Client: Which surface of this bacterial plasmid stabilization protein does my 83-residue minibinder cover?

Target: MYRIVLSERFQKELKKKIKQDPKLWQKVTKTLKLLSKDINHPSLRLHKLSGRNNWSVSVSKSYRIMINLDNGIIFCVKSGTHEEVY

Starting binder: MEILSLEFEANGKTYVIKGEDEGDKIALVLAYRVDENGEEKLIKEYSFKKPKPNEPLSAEEEEKVMQKMYEILFGIKDEEEEQ

A model of the two together, with the target as the first chain:
Amino acid sequence: MYRIVLSERFQKELKKKIKQDPKLWQKVTKTLKLLSKDINHPSLRLHKLSGRNNWSVSVSKSYRIMINLDNGIIFCVKSGTHEEVY
Amino acid sequence: MEILSLEFEANGKTYVIKGEDEGDKIALVLAYRVDENGEEKLIKEYSFKKPKPNEPLSAEEEEKVMQKMYEILFGIKDEEEEQ
């Protein structure tokens, strides 16, 4: 099971998005639970961002989380639409 | 038994929110990390009595737990609560 650490940037971005869409929090928590248990689960659609040491996982069709992986720790560094994360 | 555990950084400290299903209740714990060995100091605890002890949470019950976790997570950045 991975440890999940939320960066201050991610927290700020997430708080703003949840104020606009309160249902997003439930989707995010489901994604984080799945990510901690099985990072390779197909619904996460994990993929590495080209030219970076970052990965992207899917919360919904239009919302993603960018993460760093380091020694069993998942750092959530930012989130947003495809254009905002990539 | 562990529902979700999240760590977050705020004001130079590392905080931990843990949700645990204890069978007859759900405990949400807020702590901060004392050192790199993972020792934690309890700040606050909330408890929710389960309507059906010894059964998994329903989706609705999970939503209530996650809503409380949101309130704890985003309330801790409030400078008013500095101790």

Consultant: It covers an exposed strand edge and the helices beside it. The binder's first strand pairs with that edge, while its helix lies against the target's helices. All structures and outcomes here are computed, so each verdict reflects a prediction rather than a measurement.

Client: Binder L4 rests against target K33. Is predicted binding weaker or stronger with L4M?

Consultant: Much weaker. The variant has no reliable placement on the target, so its contacts are unknown. Methionine is also hydrophobic, which suggests that leucine's shape matters.

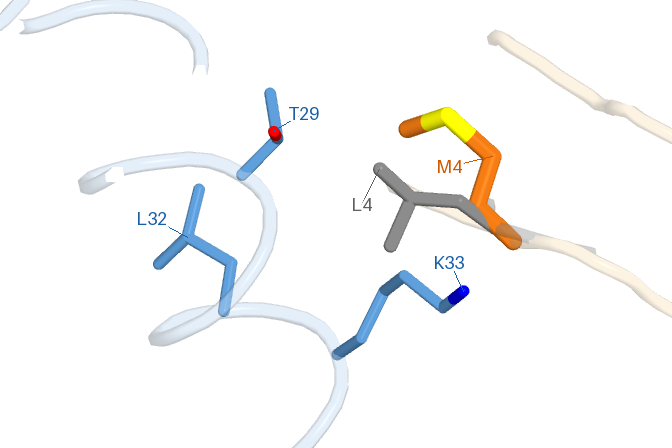
L4M overlaid on the earlier pose near target T29, L32 and K33, with the old side chain gray, the new one orange and target residues blue. These views use one predicted model apiece and draw its polar contacts as dashes; the discussion ignores those that don't recur across predictions.

Client: Binder E7 forms a salt bridge with target R3, touches V5 and makes backbone hydrogen bonds with I4 and L6. Would I regret ordering E7P?

Consultant: Probably; predicted binding gets far worse, with no clear docking position. Proline lacks both the negative charge and the backbone NH used in strand pairing, and either loss could matter.

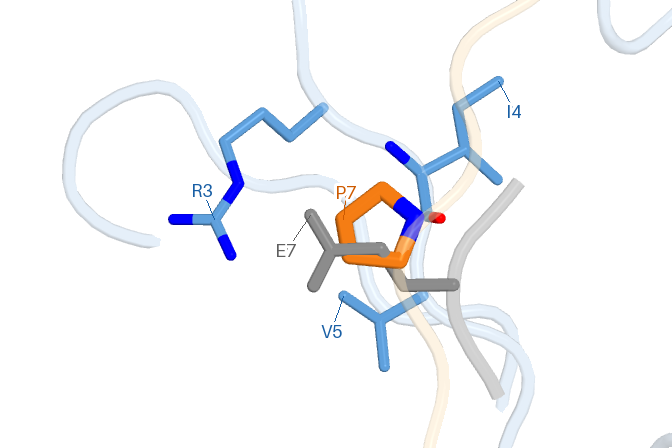
E7P overlaid on the earlier pose, beside target R3, I4 and V5.

Client: Binder Y70 lies against target I18 and W25. Does Y70G weaken the interaction?

Consultant: Yes, the modelled interaction weakens, and the binder's placement becomes uncertain. Glycine probably leaves that hydrophobic patch uncovered and may loosen the helix.

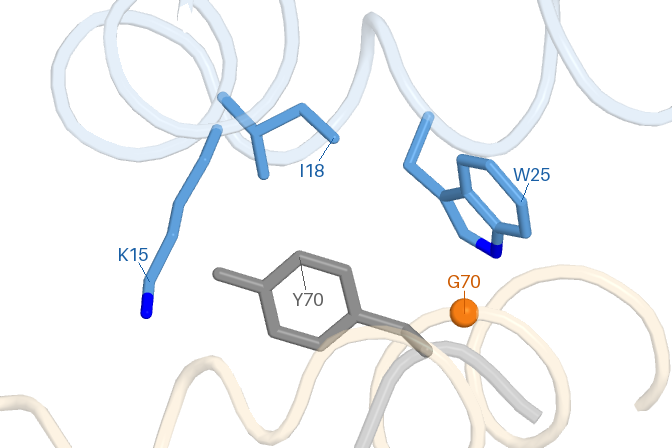
Y70G with target K15, I18 and W25.

Client: Binder F8 only grazes target L6 and Q11. Is F8E favourable or unfavourable for binding?

Consultant: Strongly unfavourable in the prediction, with no dependable complex. Such light contacts hardly explain that; the ring may support the binder's own fold.

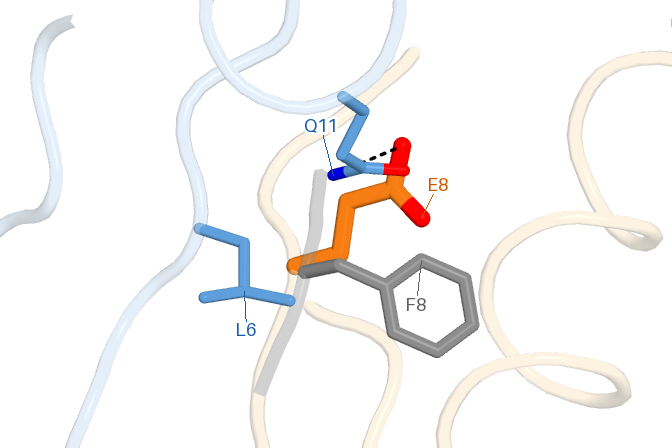
F8E with target L6 and Q11.

Client: Binder L4 meets target K33, and binder L73 meets target L6 and W25. Is L4F with L73F predicted to strengthen or weaken binding?

Consultant: To weaken it greatly, leaving the docking unresolved. The larger rings may crowd the interface, but neither substitution can be blamed alone.

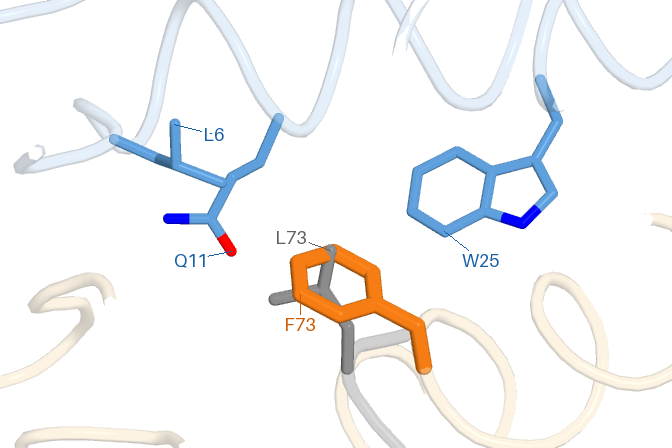
L73F with target L6, Q11 and W25.

Client: Binder E62 makes a salt bridge with target K33. Does E62F bring stronger binding than the current lead's?

Consultant: No, predicted binding weakens sharply, and no trustworthy arrangement emerges. A likely reason is that phenylalanine offers the lysine no opposite charge.

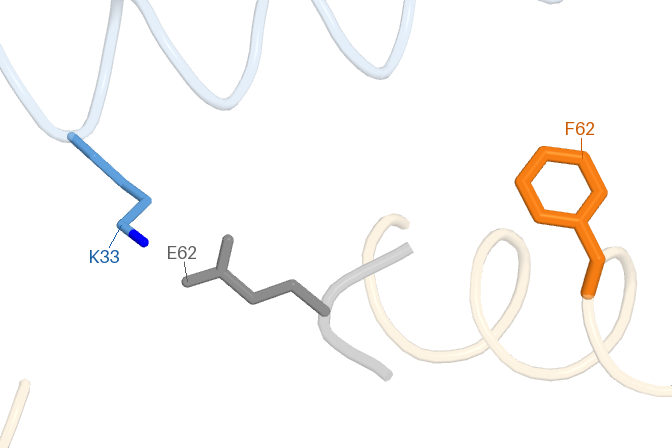
E62F overlaid on the earlier pose, beside target K33.

Client: Binder L6 sits against target I4. Weaker or stronger with L6P?

Consultant: Far weaker, as modelled, with no settled position on the target. Proline probably distorts the binder strand right beside its backbone bonds to the target.

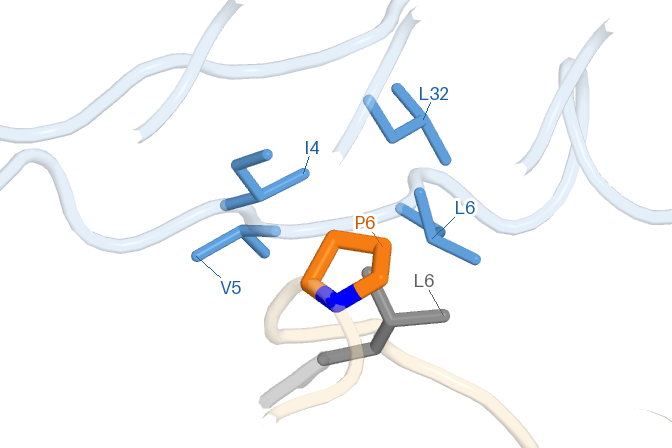
L6P overlaid on the earlier pose, beside target I4, V5, L6 and L32.

Client: Back at binder L4, next to target K33, is L4V something I'd regret ordering?

Consultant: Probably; computed binding is much worse, and the placement is unreliable. Valine is shorter and branches nearer the backbone, so this again suggests a need for leucine's shape.

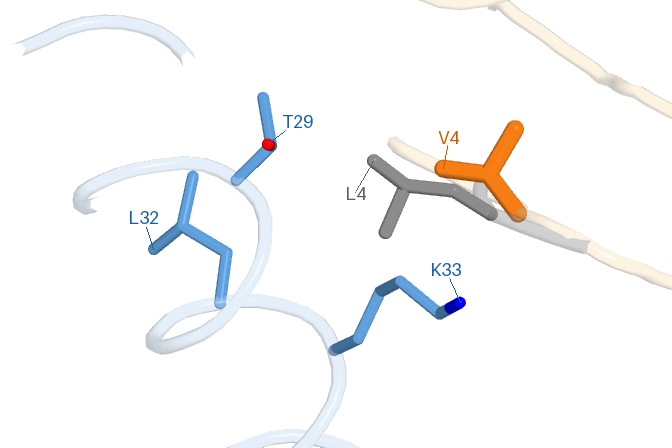
L4V overlaid on the earlier pose, beside target T29, L32 and K33.

Client: Does E62Q, at the binder's salt bridge to target K33, weaken the interaction?

Consultant: Yes, the predicted interaction weakens greatly, without a convincing complex. Glutamine keeps roughly glutamate's size but is neutral, which points to charge as the important feature.

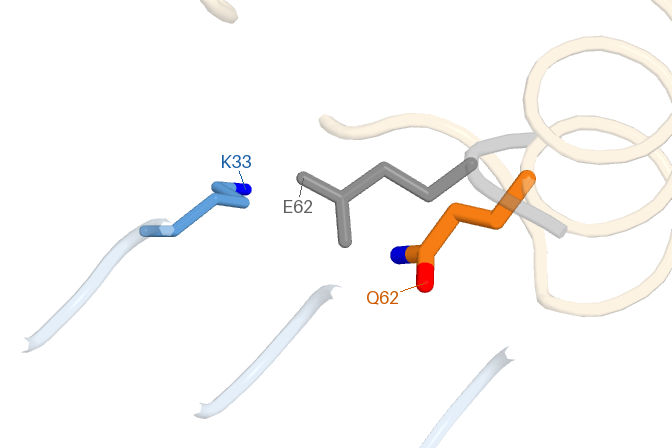
E62Q overlaid on the earlier pose, beside target K33.

Client: Binder Q67 brushes target W25 and Q26. Is Q67L favourable or unfavourable?

Consultant: Neither; it looks neutral for predicted binding. Leucine just skims target W25. Binder L6 gains contact with target L6 and binder D78 pairs with target K15, while binder E9 loses its hydrogen bond to target Q11. Position 67 seems peripheral, and the starting design remains the current lead.

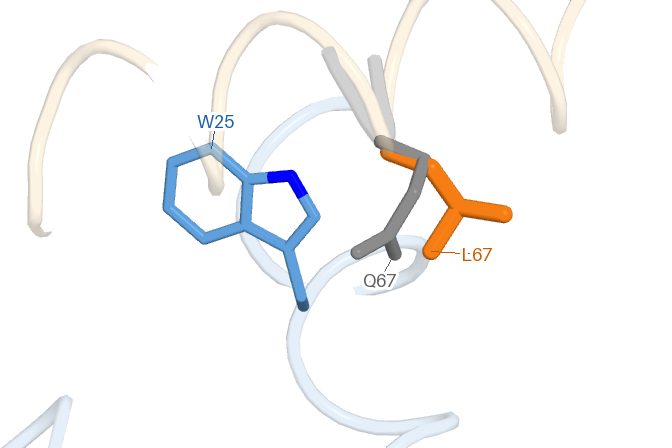
Q67L with target W25.

Client: Binder E9 hydrogen-bonds through its backbone to target Q11. Is E9P predicted to strengthen or weaken binding?

Consultant: To strengthen it, so this becomes the current lead. Proline keeps that bond and nestles against target E8. Binder L6 gains contact with target L6, binder K77 a hydrogen bond to target Q11, and binder D78 a salt bridge to target K15.

Binder L73 and F74 lose packing against target L6 and L14 respectively, and binder R33 no longer sits near the like-charged target R3. Proline may steady the backbone here without disrupting strand pairing.

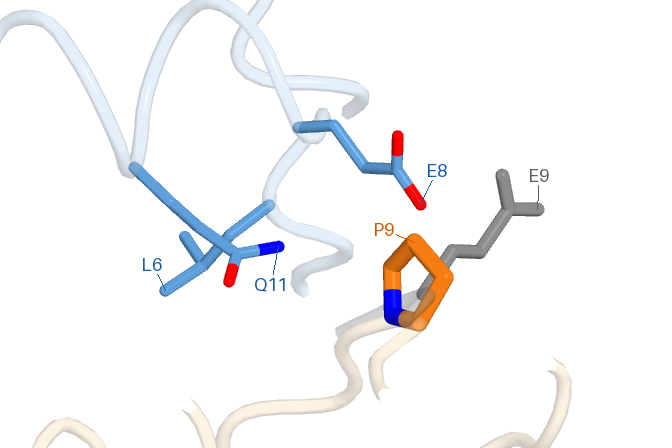
E9P with target L6, E8 and Q11.

Client: Binder E62 pairs with target K33, and binder K77 now touches and hydrogen-bonds to target Q11. Does E62D with K77V bring stronger binding than the current lead's?

Consultant: Yes, stronger binding is predicted, and both carry forward. Aspartate keeps the salt bridge, valine only grazes target Q11, and binder M66 gains contact with target K33. This fits a need for negative charge at 62, though the credit cannot be divided between the substitutions.

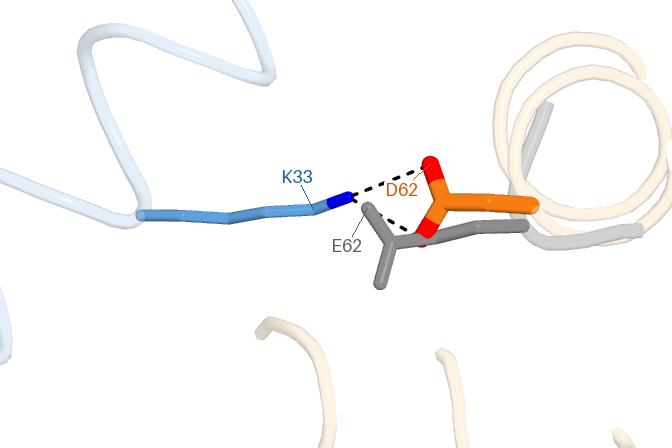
E62D with target K33.

Client: In the current lead, binder L4 sits among target T29, L32 and K33. Weaker or stronger with L4Y?

Consultant: Much weaker, by prediction. Of those three, tyrosine keeps only K33. Binder M66 gains contact with target Q26, but target K33 loses binder I3 and its salt bridge to binder D62, and the two chains' L6 residues separate. The ring seems too bulky for the site.

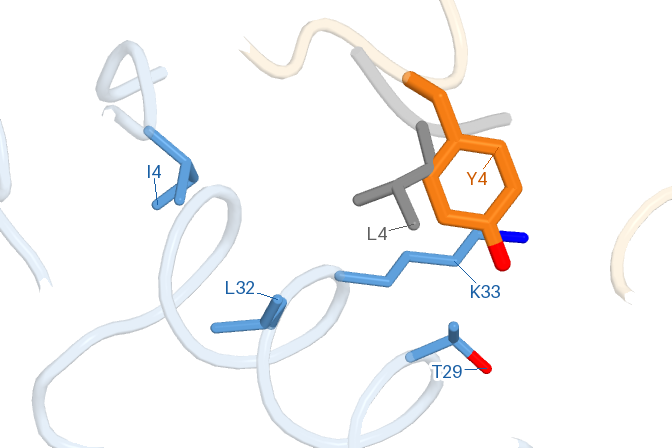
L4Y with target I4, T29, L32 and K33.

Client: Binder L73 now makes only faint contact with target L6 and W25. Would I regret ordering L73Y?

Consultant: Probably; predicted binding gets worse. Tyrosine presses against target Q11 and W25 and hydrogen-bonds to Q11. Binder F74 shifts from target Q11 toward I18 and W25, and binder F8 replaces binder L6 against target L6. The new contacts apparently don't repay that rearrangement.

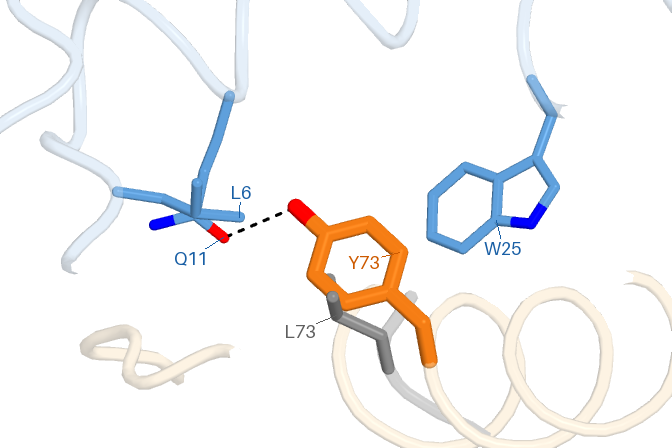
L73Y with target L6, Q11 and W25.

Client: Binder A10 scarcely reaches target E8. Does A10V weaken the interaction?

Consultant: No, the modelled interaction tightens, and A10V joins the current lead. Valine only brushes target E8 and Q11, while binder N11 gains a backbone hydrogen bond to target E8 and binder P9 loses its packing there. Valine suits strands, so it may help by shaping the backbone.

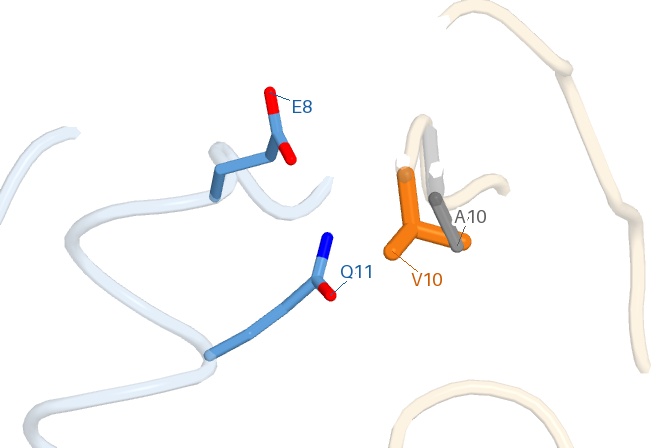
A10V with target E8 and Q11.

Client: Binder L6 now contacts target I4, L6 and L32, while binder F8 skims target L6 and Q11. Is L6M with F8S favourable or unfavourable?

Consultant: Highly unfavourable for computed binding, with no credible docking. Together they may undermine the strand's hydrophobic face, but their separate effects are unknown.

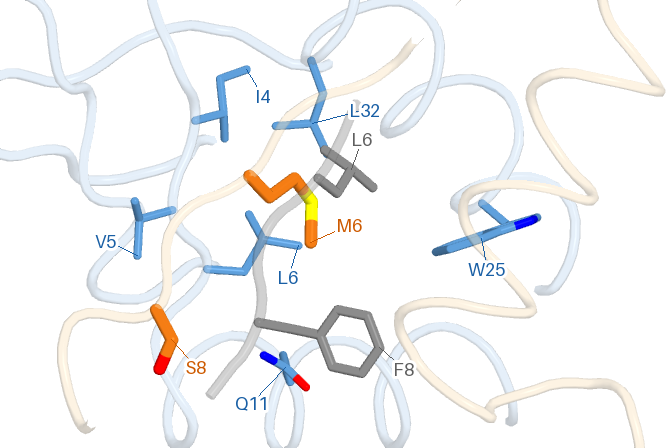
L6M and F8S with target I4, V5, L6, Q11, W25 and L32.

Client: Binder L4 touches target T29, L32 and K33, and binder F74 lies against target Q11 and K15. Is L4K with F74D predicted to strengthen or weaken binding?

Consultant: To weaken it severely. Aspartate forms a salt bridge with target K15, but binder K4 and E2 now pair with the backbone of target Y2. Backbone hydrogen bonds from binder N11 to target E8 and binder E63 to target Q26 disappear. The strand appears to slip out of register, though neither substitution is isolated as the cause.

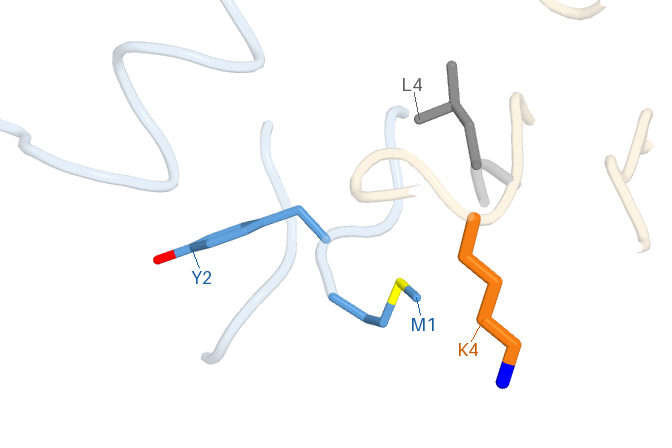
L4K near target M1 and Y2, with the old binder overlaid on the new pose.

Client: Binder M66 touches target T29 and K33, and its backbone hydrogen-bonds to target W25. Does M66L bring stronger binding than the current lead's?

Consultant: No, predicted binding weakens. Leucine keeps those contacts, but binder I3 leaves target K33 and binder E63 loses its hydrogen bond to target Q26. The branched side chain may nudge its neighbours where flexible methionine fits.

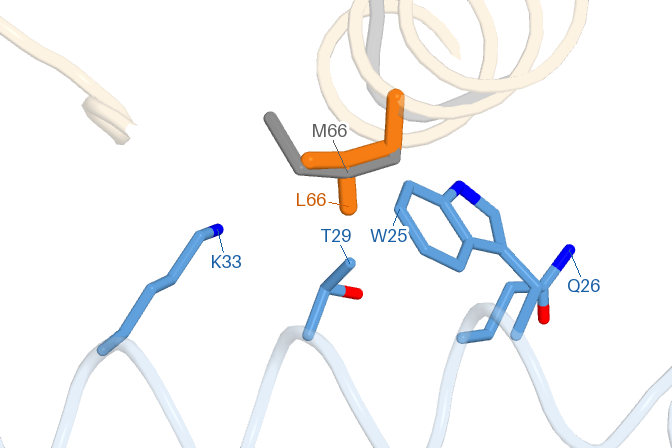
M66L with target W25, Q26, T29 and K33.

Client: Binder P9 holds a backbone hydrogen bond to target Q11. Weaker or stronger with P9E?

Consultant: Far weaker in the prediction. Glutamate only grazes target L6, E8 and Q11, the backbone bonds from binder N11 and E63 are lost, and binder R33 again approaches target R3. This reversal supports the idea that proline holds a useful backbone shape.

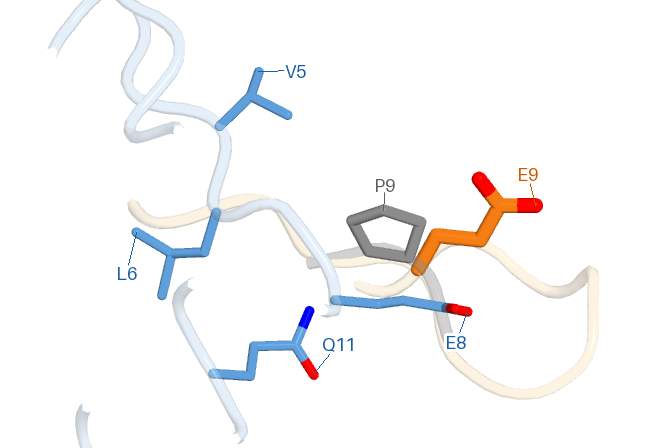
P9E with target V5, L6, E8 and Q11.

Client: Which design is best overall?

Consultant: The one carrying E9P, A10V, E62D and K77V. Its predicted binding is far better than the starting design's, and its interface is modelled with confidence.

Final binder: MEILSLEFPVNGKTYVIKGEDEGDKIALVLAYRVDENGEEKLIKEYSFKKPKPNEPLSAEEDEKVMQKMYEILFGIVDEEEEQ

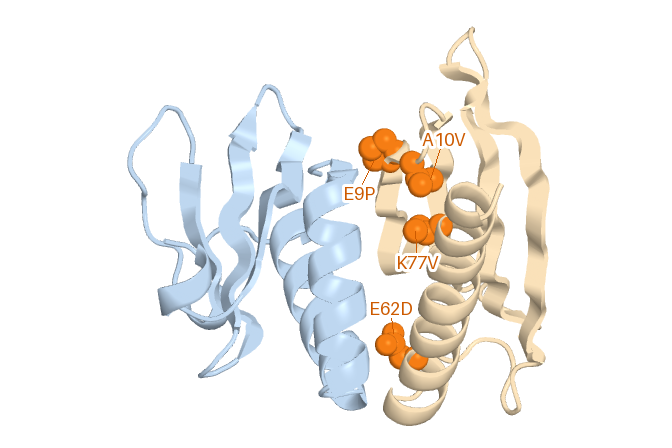
The final complex, with the target pale blue, the binder pale orange and side chains that differ from the start as orange spheres.

Client: So what does this target want from a binder?

Consultant: The predictions favour a paired strand backed by a helix. On the strand, binder E7 bonds to the backbone of target I4 and L6 and offers a negative charge to target R3. Leucines at binder positions 4 and 6 fit around target L32, with phenylalanine best retained at 8. Proline at 9 and valine at 10 suit the stretch beside target E8 and Q11.

On the helix, they favour an acidic residue at 62 for target K33, methionine at 66 against target T29, and tyrosine at 70 over target I18 and W25. Binder L73 is best kept, while binder F74 and D78 meet target K15 through packing and charge respectively.

They argue against proline at binder positions 6 or 7, reshaping the leucine at 4, removing the charge at 62, stripping the rings from 8 or 70, and adding bulk at 73. An extra hydrogen bond or salt bridge need not improve predicted binding when the surrounding contacts shift.